The surface this antibody covers on its target, an acyl-CoA thioesterase from Eubacteriales, has a helix in the middle, exposed β-strand along one side and loops along the other. The binder is an Fv, a pair of heavy-chain and light-chain variable domains. All structures and effects on binding described here come from computation rather than experiment.

Target sequence: MGGYRTMNSKKAADSHTVMSEIVLLSSTNGSGRLFGGQIMSWMDIAGAICAKRHCGCEVVTVSVDHLSFIKPAMPNDVVVLTADLESVGNTSMKIRITAEIEPLGAGGTNERMLTSEAYFTYVAIGPDGRKHTVPRLEK

Starting antibody: VH: QVQLQQPGAELVKPGASVKLSCKASGYTFTDYLIHWVKQRPGHGLEWIGEIYPEDGGTNYNEKIQKKATLTADKSSSTAFMQLSSLTSEDSAVYYCARSDDTGVLDVWGAGTTVTVSS VL: DILLTQSPAILSVSPGERVSFSCRASQSIIELLHWYQQRTNGSPRLLIKYMSTLESGIPSRFSGSGSGTDFTLSINSVESEDIANYYCQQSFTDITTFGSGTKLEIK

Predicted complex (target, then binder):
């Protein structure tokens, strides 16, 4: 191929994102559990980073689907958020985000426990403030 | 068939207490929060508080006079709100509603109308 | 303290018209804005969760959109059964709040 079309495609692994957070008392509600606003903020941040890695520009969250809460997170838990690009549209990126409790200091077990899962859809926004095309996902 | 069942009406005298019930069915009661919401006639919705039935943990609206005490009975899948020292300002419909940890209220009871009257 | 300001207080429209309801938050609440319908003598019913996600069983004529502080509920073709009060709710903080509501009337 002589001239490059900028073949604007990337693998899902290129944007794979992991965040780790510790549940602080200030992040819990009156019942002593991590409140939904905080975990949603963490999930949105992890997803936005994943989306930015794929598209290389600003992103906005346009929808949240299939959100499930399986187990509450408690003060001093370590929560690991993982974001993986699932599919792309023309300007949109659907990202699967999981939150897992990592058992540290528990002695004898390393098994993470899924606490939340959702699909966030982000739209790429160019420097002109308009929607921007995104790279295709490679097979 | 997820349901929250509430009695339709309660008539109480000023200064008395009342205990409102919210019986859950069709889901695992201890997996979800139960919220209580007040609506006076001609007014909007006012959040009172929430309870997590698994451990009894509560969170209350700090911006209003605390009249409510929330409890839950796991064995009967029933949440309760006790209102104390009732006045005419407490005459309202009281809803219970269910949420996960995101606080979205996806299932509502039909509400209990509390009338405080001499 | 997150204040939700709904406007207008009353919307009067003819059947088949498109209508939009506004809810403004006093600070960013990300996607944690939800919309409820309450018909006369009924309990509230969830319509839209997480800003834009249609609740199962809700007609597709309802939609939600927004960005952090400014949120819109839309009905693309109003039907007579849509006569109700509509409330927004934020769940971003540990003290949830509701907007004051918008009443939808049919002319």
């Amino acid at each position: 191929m002589g001239g490059y079309r900028t073949m604007n495609s990337k693998k899902a692994a290129d944007s794979h994102t992991v965040m780790s957070e510790i549940v602080l008392l200030s992040s819990t509600n009156g019942s002593g559990r991590l409140f939904g606003g905080q975990i949603m903020s963490w999930m949105d941040i992890a997803g936005a980073i994943c989306a930015k890695r794929h598209c290389g520009c600003e992103v906005v969250t346009v929808s949240v689907d299939h959100l499930s809460f399986i187990k509450p997170a408690m003060p001093n838990d370590v929560v690991v958020l993982t974001a993986d690009l699932e599919s792309v549209g023309n300007t949109s990126m659907k990202i699967r985000i999981t939150a897992e409790i990592e058992p540290l200091g528990a002695g004898g077990t390393n098994e993470r426990m899924l606490t939340s899962e959702a699909y966030f859809t982000y739209v790429a926004i160019g420097p002109d403030g308009r929607k921007h095309t995104v790279p295709r996902l490679e097979k | 068939q997820v349901q929250l069942q509430q009695p339709g009406a309660e008539l109480v005298k000023p200064g008395a207490s009342v205990k409102l019930s919210c019986k859950a069915s069709g889901y695992t009661f201890t997996d979800y929060l139960i919220h209580w919401v007040k609506q006076r006639p001609g007014h909007g919705l006012e959040w009172i508080g929430e309870i997590y039935p698994e451990d009894g943990g509560t969170n209350y609206n700090e911006k209003i006079q605390k009249k409510a005490t929330l409890t839950a009975d796991k064995s009967s899948s029933t949440a309760f709100m006790q209102l104390s020292s009732l006045t005419s300002e407490d005459s309202a419909v009281y809803y219970c509603a269910r949420s996960d940890d995101t606080g979205v209220l996806d299932v509502w009871g039909a509400g209990t109308t509390v009338t405080v009257s001499s | 303290d997150i204040l939700l300001t709904q406007s207008p207080a009353i919307l009067s429209v003819s059947p088949g018209e498109r209508v939009s309801f506004s809810c403004r938050a006093s600070q960013s609440i990300i996607e944690l804005l939800h919309w409820y319908q309450q018909r006369t003598n009924g309990s509230p019913r969830l319509l839209i969760k997480y800003m834009s996600t249609l609740e199962s069983g809700i007609p597709s004529r309802f939609s939600g959109s927004g960005s952090g502080t400014d949120f819109t509920l839309s009905i693309n073709s109003v039907e007579s059964e849509d006569i109700a009060n509509y409330y927004c709710q934020q769940s971003f903080t540990d003290i949830t709040t509701f907007g004051s509501g918008t009443k939808l009337e049919i002319k």

Residues are numbered sequentially along each chain, without an antibody numbering scheme. At the start, the light chain lies across the target's helix at Gly37, Met40 and Ser41 and along its strand from Thr61 to Val64. The heavy chain mainly meets the loops around target Arg33 and Phe69. Each mutant is compared with the parent sequence, the best design up to that point.

## Mutant 1: CDR-H2 and CDR-L2

The predicted outcome of heavy-chain G57N + light-chain Y50H is a large loss of binding. In the parent, light-chain Tyr50 rests against target Val64 and Leu67, while heavy-chain Gly57 only grazes target Ser31. A smaller, more polar histidine may cover those hydrophobic side chains poorly, but the mutant has no reliable pose and either replacement could be responsible.

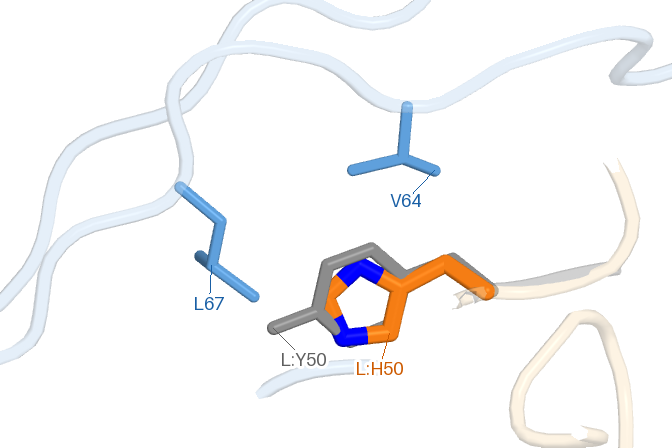
Light-chain Y50H overlaid on the parent's pose near target Val64 and Leu67, with the old side chain gray, the new one orange and target residues blue. The close-ups each come from a single predicted structure, whose polar contacts are dashed; the text follows the consensus of the predictions, so the two can differ.

## Mutant 2: CDR-H1, CDR-H2 and CDR-L2

The heavy-chain L33Y + G57S + light-chain S52P mutant is predicted to bind less strongly. Both heavy-chain positions make only glancing contact in the parent, whereas light-chain Ser52 hydrogen-bonds to the backbone of target Val62. Proline lacks a hydroxyl and restricts the loop, a plausible cost, though the mutant's placement is too uncertain to confirm it.

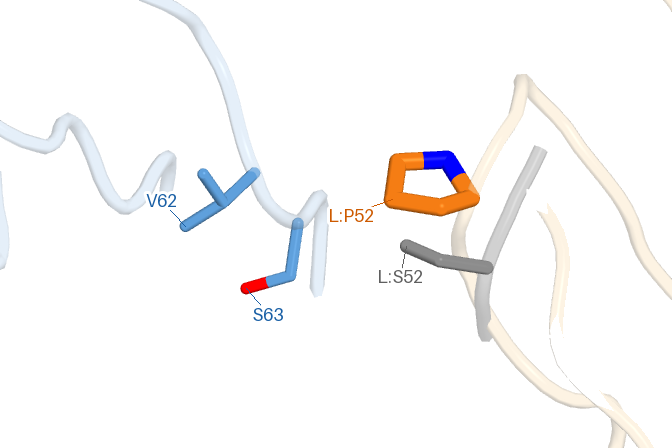
Light-chain S52P beside target Val62 and Ser63.

## Mutant 3: CDR-H2

Heavy-chain E50G + G57I is flagged for a predicted loss of affinity. The original residues merely brush target Asn29 and Ser31, respectively. One replacement removes a charged side chain and the other puts branched bulk where there was none. With no dependable model of the complex, these faint contacts leave the loss unexplained.

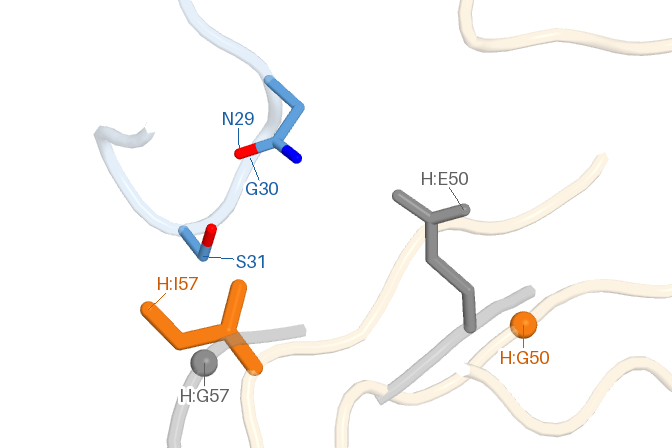
Heavy-chain E50G + G57I near target Asn29, Gly30 and Ser31.

## Mutant 4: the light-chain loops

Between the parent sequence and light-chain L32W + Y50H + F92W, the better predicted binder is the parent, by a wide margin. Light-chain Leu32 sits against target Gly37 and Met40, with light-chain Phe92 skimming the same helix. Tryptophans may be too bulky here, but the pose is unresolved, and the Tyr50 ring over target Val64 and Leu67 is also replaced.

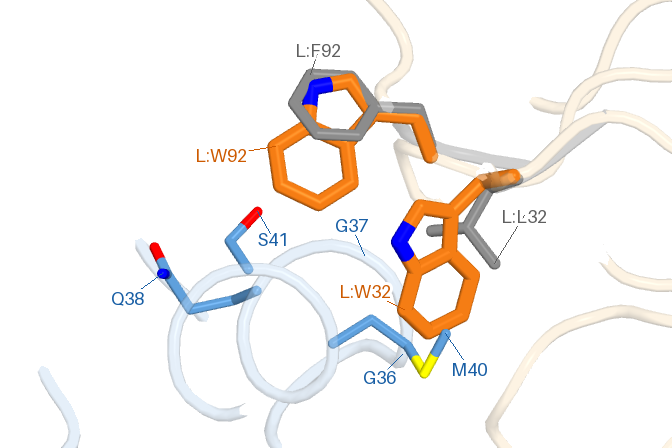
Light-chain L32W + F92W overlaid on the parent's pose near target Gly37, Met40 and Ser41.

## Mutant 5: CDR-L2

With light-chain S52I + T53M, modelled binding drops sharply. In the parent, Ser52 and Thr53 hydrogen-bond to the backbone of target Val62 and Val64. Exposed strand backbone needs polar partners, and neither new side chain offers a hydroxyl. That is a likely explanation, although the mutant cannot be placed with confidence.

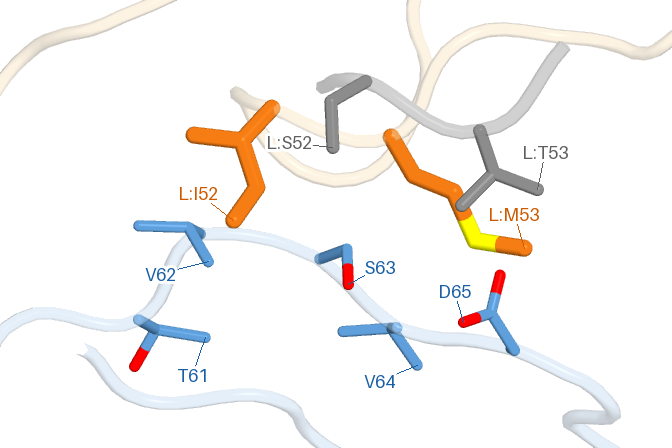
Light-chain S52I + T53M along target Thr61 to Asp65.

## Mutant 6: CDR-L1

The computed outcome of light-chain I30L is a loss of binding. Ile30 lies against target Met40 and Ser41. Leucine is about as large and as hydrophobic but branches farther from the backbone. Shape may therefore matter in this parent, though no trustworthy pose shows how.

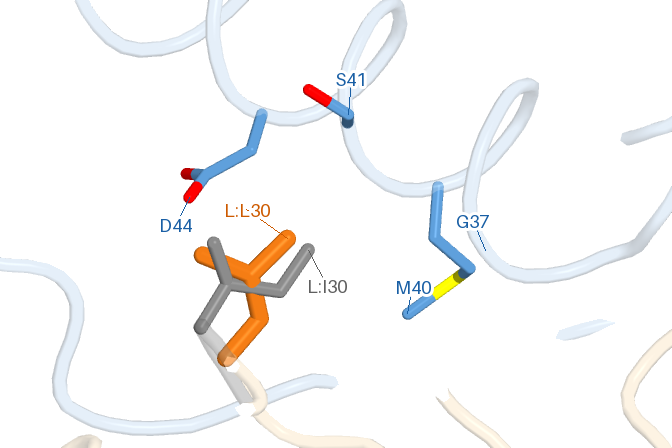
Light-chain I30L beside target Gly37, Met40, Ser41 and Asp44.

## Mutant 7: CDR-H2, CDR-H3 and CDR-L2

The heavy-chain Y52R + D101G + light-chain Y50R mutant is expected to bind far less strongly. In the parent, heavy-chain Tyr52 leans on target Arg33, and heavy-chain Asp101 contacts target Phe69 and forms a backbone hydrogen bond with target Gly36. The replacements could bring like charges together, loosen CDR-H3 and uncover target Val64 and Leu67. Their effects cannot be separated, and the pose is uncertain.

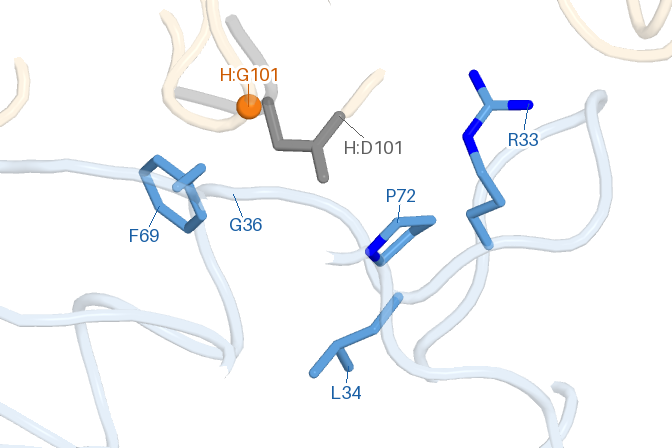
Heavy-chain D101G overlaid on the parent's pose near target Gly36, Phe69 and Pro72.

## Mutant 8: CDR-H2, CDR-H3 and CDR-L1

Heavy-chain D55S + D101Q + light-chain I30L is flagged for a predicted gain in affinity. Heavy-chain Gln101 gives up the backbone bond to target Gly36, but keeps target Phe69, reaches Pro72 and hydrogen-bonds to the Ala73 backbone. Heavy-chain Ser55 and light-chain Leu30 touch the same residues as their predecessors. Elsewhere, heavy-chain Glu50 gains a hydrogen bond to target Ser31, while heavy-chain Tyr52 leaves target Arg33.

The longer, neutral glutamine is a plausible contributor, especially as I30L alone is unfavorable, but it is not tested separately. All three replacements enter the parent sequence.

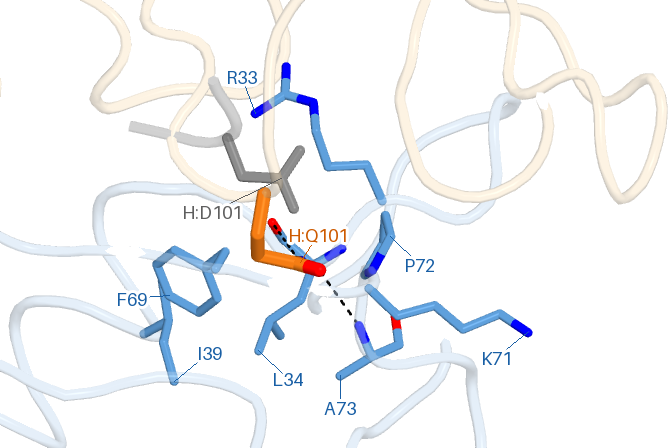
Heavy-chain D101Q among target Phe69, Lys71, Pro72 and Ala73.

## Mutant 9: CDR-H1 and CDR-H2

Neither the parent sequence nor heavy-chain D31A + Y52F + N59E is clearly the better predicted binder. Heavy-chain Phe52 keeps the tyrosine's contacts with target Ser31, Pro72 and Met74, suggesting that the ring matters more than the hydroxyl. Heavy-chain Ala31 remains peripheral, and Glu59 adds a hydrogen bond to the target's Gly30 backbone. Heavy-chain Thr102 loses target Phe69, so gains and losses may cancel. The parent is retained.

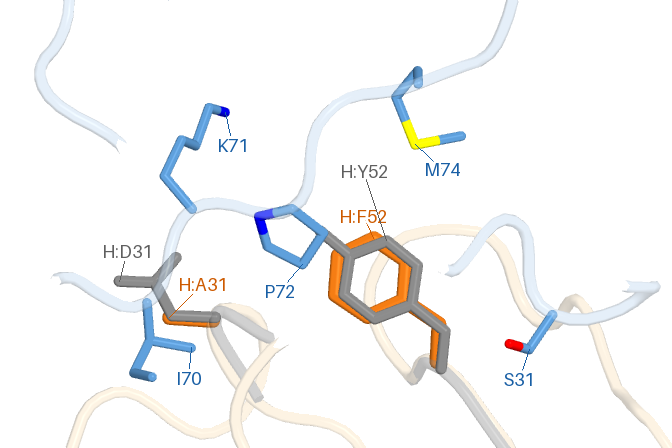
Heavy-chain D31A + Y52F near target Ser31, Ile70, Pro72 and Met74.

## Mutant 10: CDR-L2

With light-chain M51R, modelled binding holds steady. Methionine only skims target Val62 and Ser63, and arginine likewise just reaches Val62. The new charge finds no evident partner in this setting, and the parent keeps Met51.

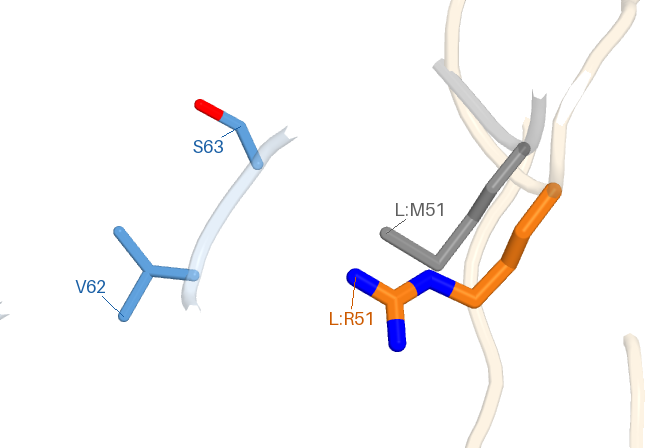
Light-chain M51R beside target Val62 and Ser63.

## Mutant 11: CDR-L1 and CDR-L2

The predicted outcome of light-chain E31F + M51R is a large gain in binding. Light-chain Glu31 holds a negative charge close to target Asp44. Phenylalanine removes that pairing and settles against target Met40, Asp44, Val64 and Phe120, a largely hydrophobic patch between helix and sheet. Light-chain Arg51 now hydrogen-bonds to the backbone of target Thr61, and light-chain Ser52 regains its bond to target Val62.

Because M51R alone changes little, Phe31 appears to make the difference, possibly with the arginine's help. Both replacements are carried forward.

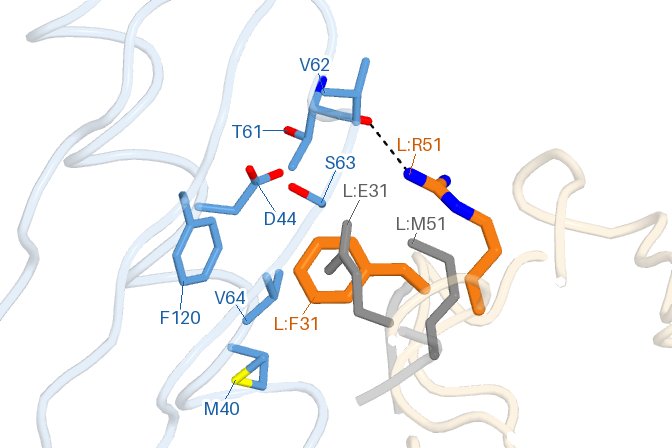
Light-chain E31F + M51R near target Met40, Asp44, Thr61, Val64 and Phe120.

## Mutant 12: CDR-L2

The light-chain R51G mutant is predicted to bind less strongly. Glycine loses the hydrogen bond to target Thr61 and makes no lasting contact. Light-chain Phe31 also slips from target Asp44, and light-chain Tyr50 from target Val64. With Phe31 present, arginine seems to help seat its neighbors, although glycine's flexibility could also contribute. Arg51 stays.

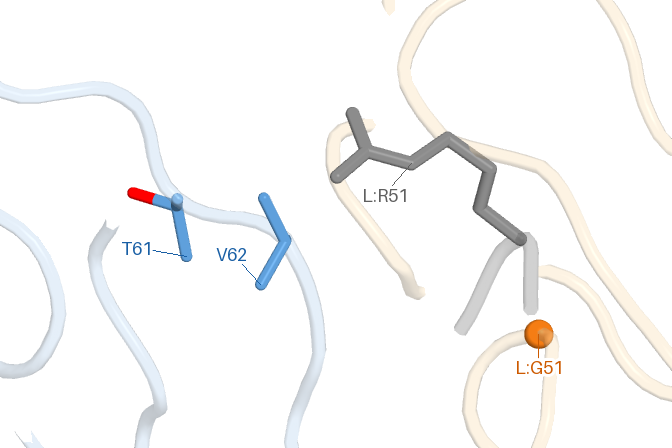
Light-chain R51G beside target Thr61 and Val62.

## Mutant 13: CDR-L3

Light-chain D94S is flagged for a predicted loss of affinity. Serine touches target Phe35 just as aspartate does, and heavy-chain Thr102 even gains contact with target Leu67. The contacts do not account for this result. The parent keeps Asp94.

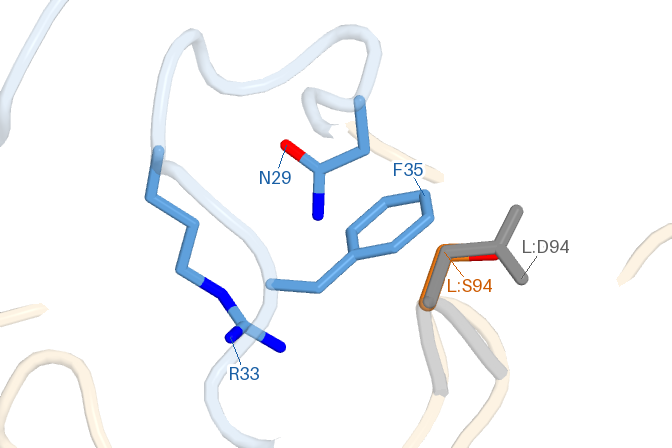
Light-chain D94S near target Asn29, Arg33 and Phe35.

## Mutant 14: CDR-H2

Of the parent sequence and heavy-chain E50T, the parent is the better predicted binder. Glu50 by now forms a salt bridge with target Arg33 and hydrogen-bonds to target Asn29 and Ser31. Threonine, shorter and uncharged, makes no stable contact. Reach and negative charge both appear useful here, so Glu50 stays.

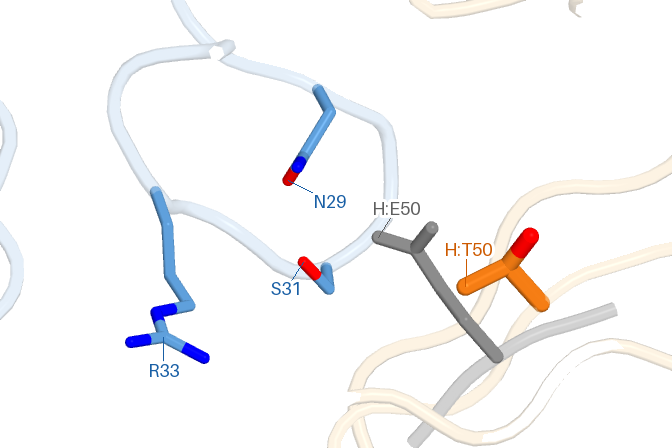
Heavy-chain E50T near target Asn29, Ser31 and Arg33.

## Mutant 15: CDR-H3

With heavy-chain G103Y, modelled binding rises. Glycine has no persistent target contact and tyrosine only brushes target Asn29, so the benefit is probably indirect. In the heavy chain, Asp31 gains contact with target Ile70, Tyr52 returns to target Arg33, and Gln101 forms a backbone hydrogen bond with target Phe69. Other contacts go, including heavy-chain Glu50's bond to target Asn29. The ring may reposition the surrounding loops, and it joins the parent sequence.

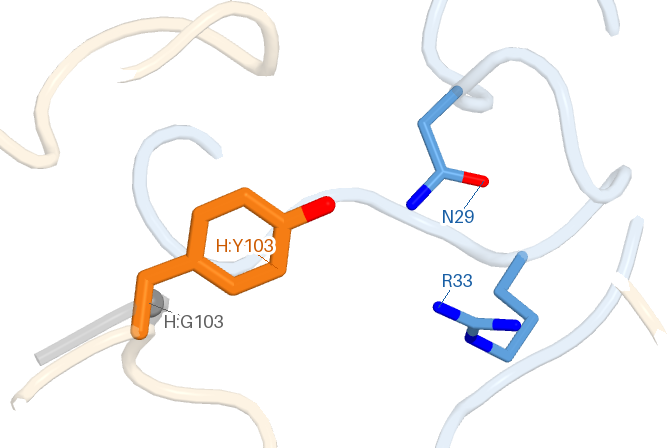
Heavy-chain G103Y near target Asn29 and Arg33.

## Mutant 16: CDR-H2

The computed outcome of heavy-chain G57S + N59R is no real change in binding. Ser57 adds a hydrogen bond to target Arg33. Arg59 exchanges contacts with target Asn29 and Gly30 for bonds to target Ser31 and the Arg33 backbone. However, it brings positive charge near that arginine, and heavy-chain Thr58 loses its backbone bond to target Ser31. These effects may offset each other, and the parent is unchanged.

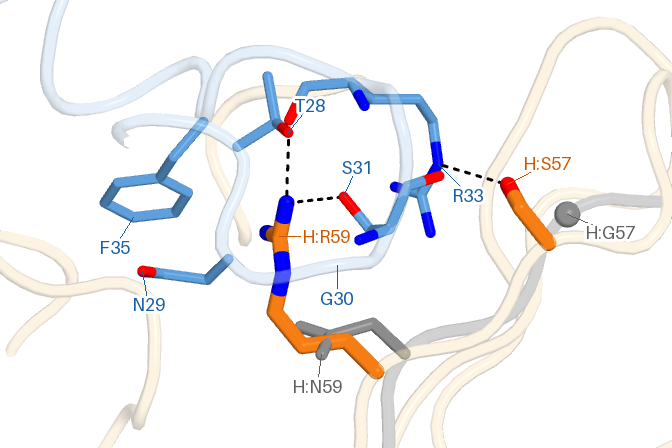
Heavy-chain G57S + N59R beside target Asn29, Gly30, Ser31 and Arg33.

## Mutant 17: CDR-H1, CDR-H3 and CDR-L3

The heavy-chain Y32W + Y103H + light-chain D94S mutant is expected to bind much less strongly. Heavy-chain His103 gains a hydrogen bond to target Asn29, and light-chain Ser94 one to the target's Thr28 backbone. But heavy-chain Trp32 loses the tyrosine's contact with target Ile70, heavy-chain Tyr52 leaves target Pro72, and the salt bridge from heavy-chain Glu50 to target Arg33 breaks. The new bonds apparently cannot compensate. D94S is unfavorable alone, but each replacement's share here is unknown.

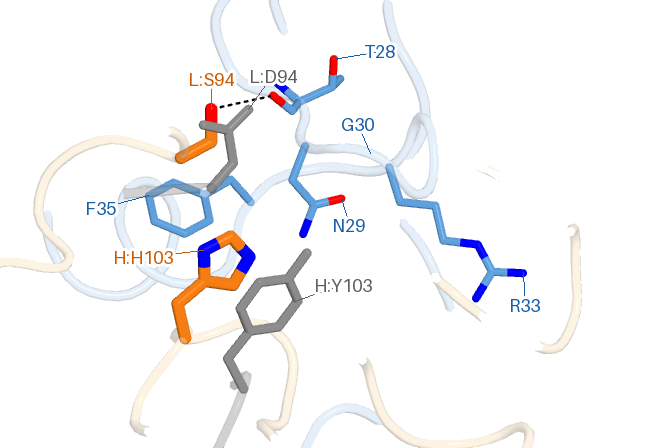
Heavy-chain Y103H + light-chain D94S near target Thr28, Asn29, Arg33 and Phe35.

## What the predictions favor

The best design overall is mutant 15, carrying heavy-chain D55S + D101Q + G103Y and light-chain I30L + E31F + M51R. It has a confidently modelled interface and is predicted to bind far better than the starting antibody.

Final antibody: VH: QVQLQQPGAELVKPGASVKLSCKASGYTFTDYLIHWVKQRPGHGLEWIGEIYPESGGTNYNEKIQKKATLTADKSSSTAFMQLSSLTSEDSAVYYCARSDQTYVLDVWGAGTTVTVSS VL: DILLTQSPAILSVSPGERVSFSCRASQSILFLLHWYQQRTNGSPRLLIKYRSTLESGIPSRFSGSGSGTDFTLSINSVESEDIANYYCQQSFTDITTFGSGTKLEIK

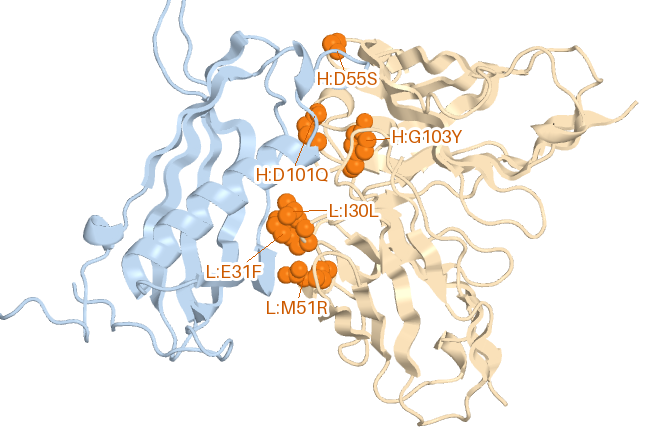
The final complex, with the target pale blue, the binder pale orange and side chains that differ from the start as orange spheres.

On the helix and sheet, the predictions favor an aromatic ring at light-chain 31, against target Val64 and Phe120, over an acid beside target Asp44. They retain light-chain Leu32 on target Met40 and light-chain Tyr50 over target Val64 and Leu67. The strand backbone from target Thr61 to Val64 suits hydrogen-bonding side chains, supplied by light-chain Arg51, Ser52 and Thr53.

At the loops, they favor heavy-chain Glu50 opposite target Arg33, an aromatic ring at heavy-chain 52, and heavy-chain Asp100, Gln101 and Thr102 around target Phe69. Tyrosine is preferred to glycine at heavy-chain 103, and aspartate to serine at light-chain 94, for less certain reasons.

The changes to avoid are shortening heavy-chain Glu50, stripping light-chain 51 to glycine and replacing the CDR-L2 hydroxyls with hydrophobic groups. Replacing light-chain Tyr50 or crowding the helix with tryptophans also looks risky, though both are tested only in combination. Extra hydrogen bonds offer little predicted benefit when they come at the cost of established packing and charge pairing.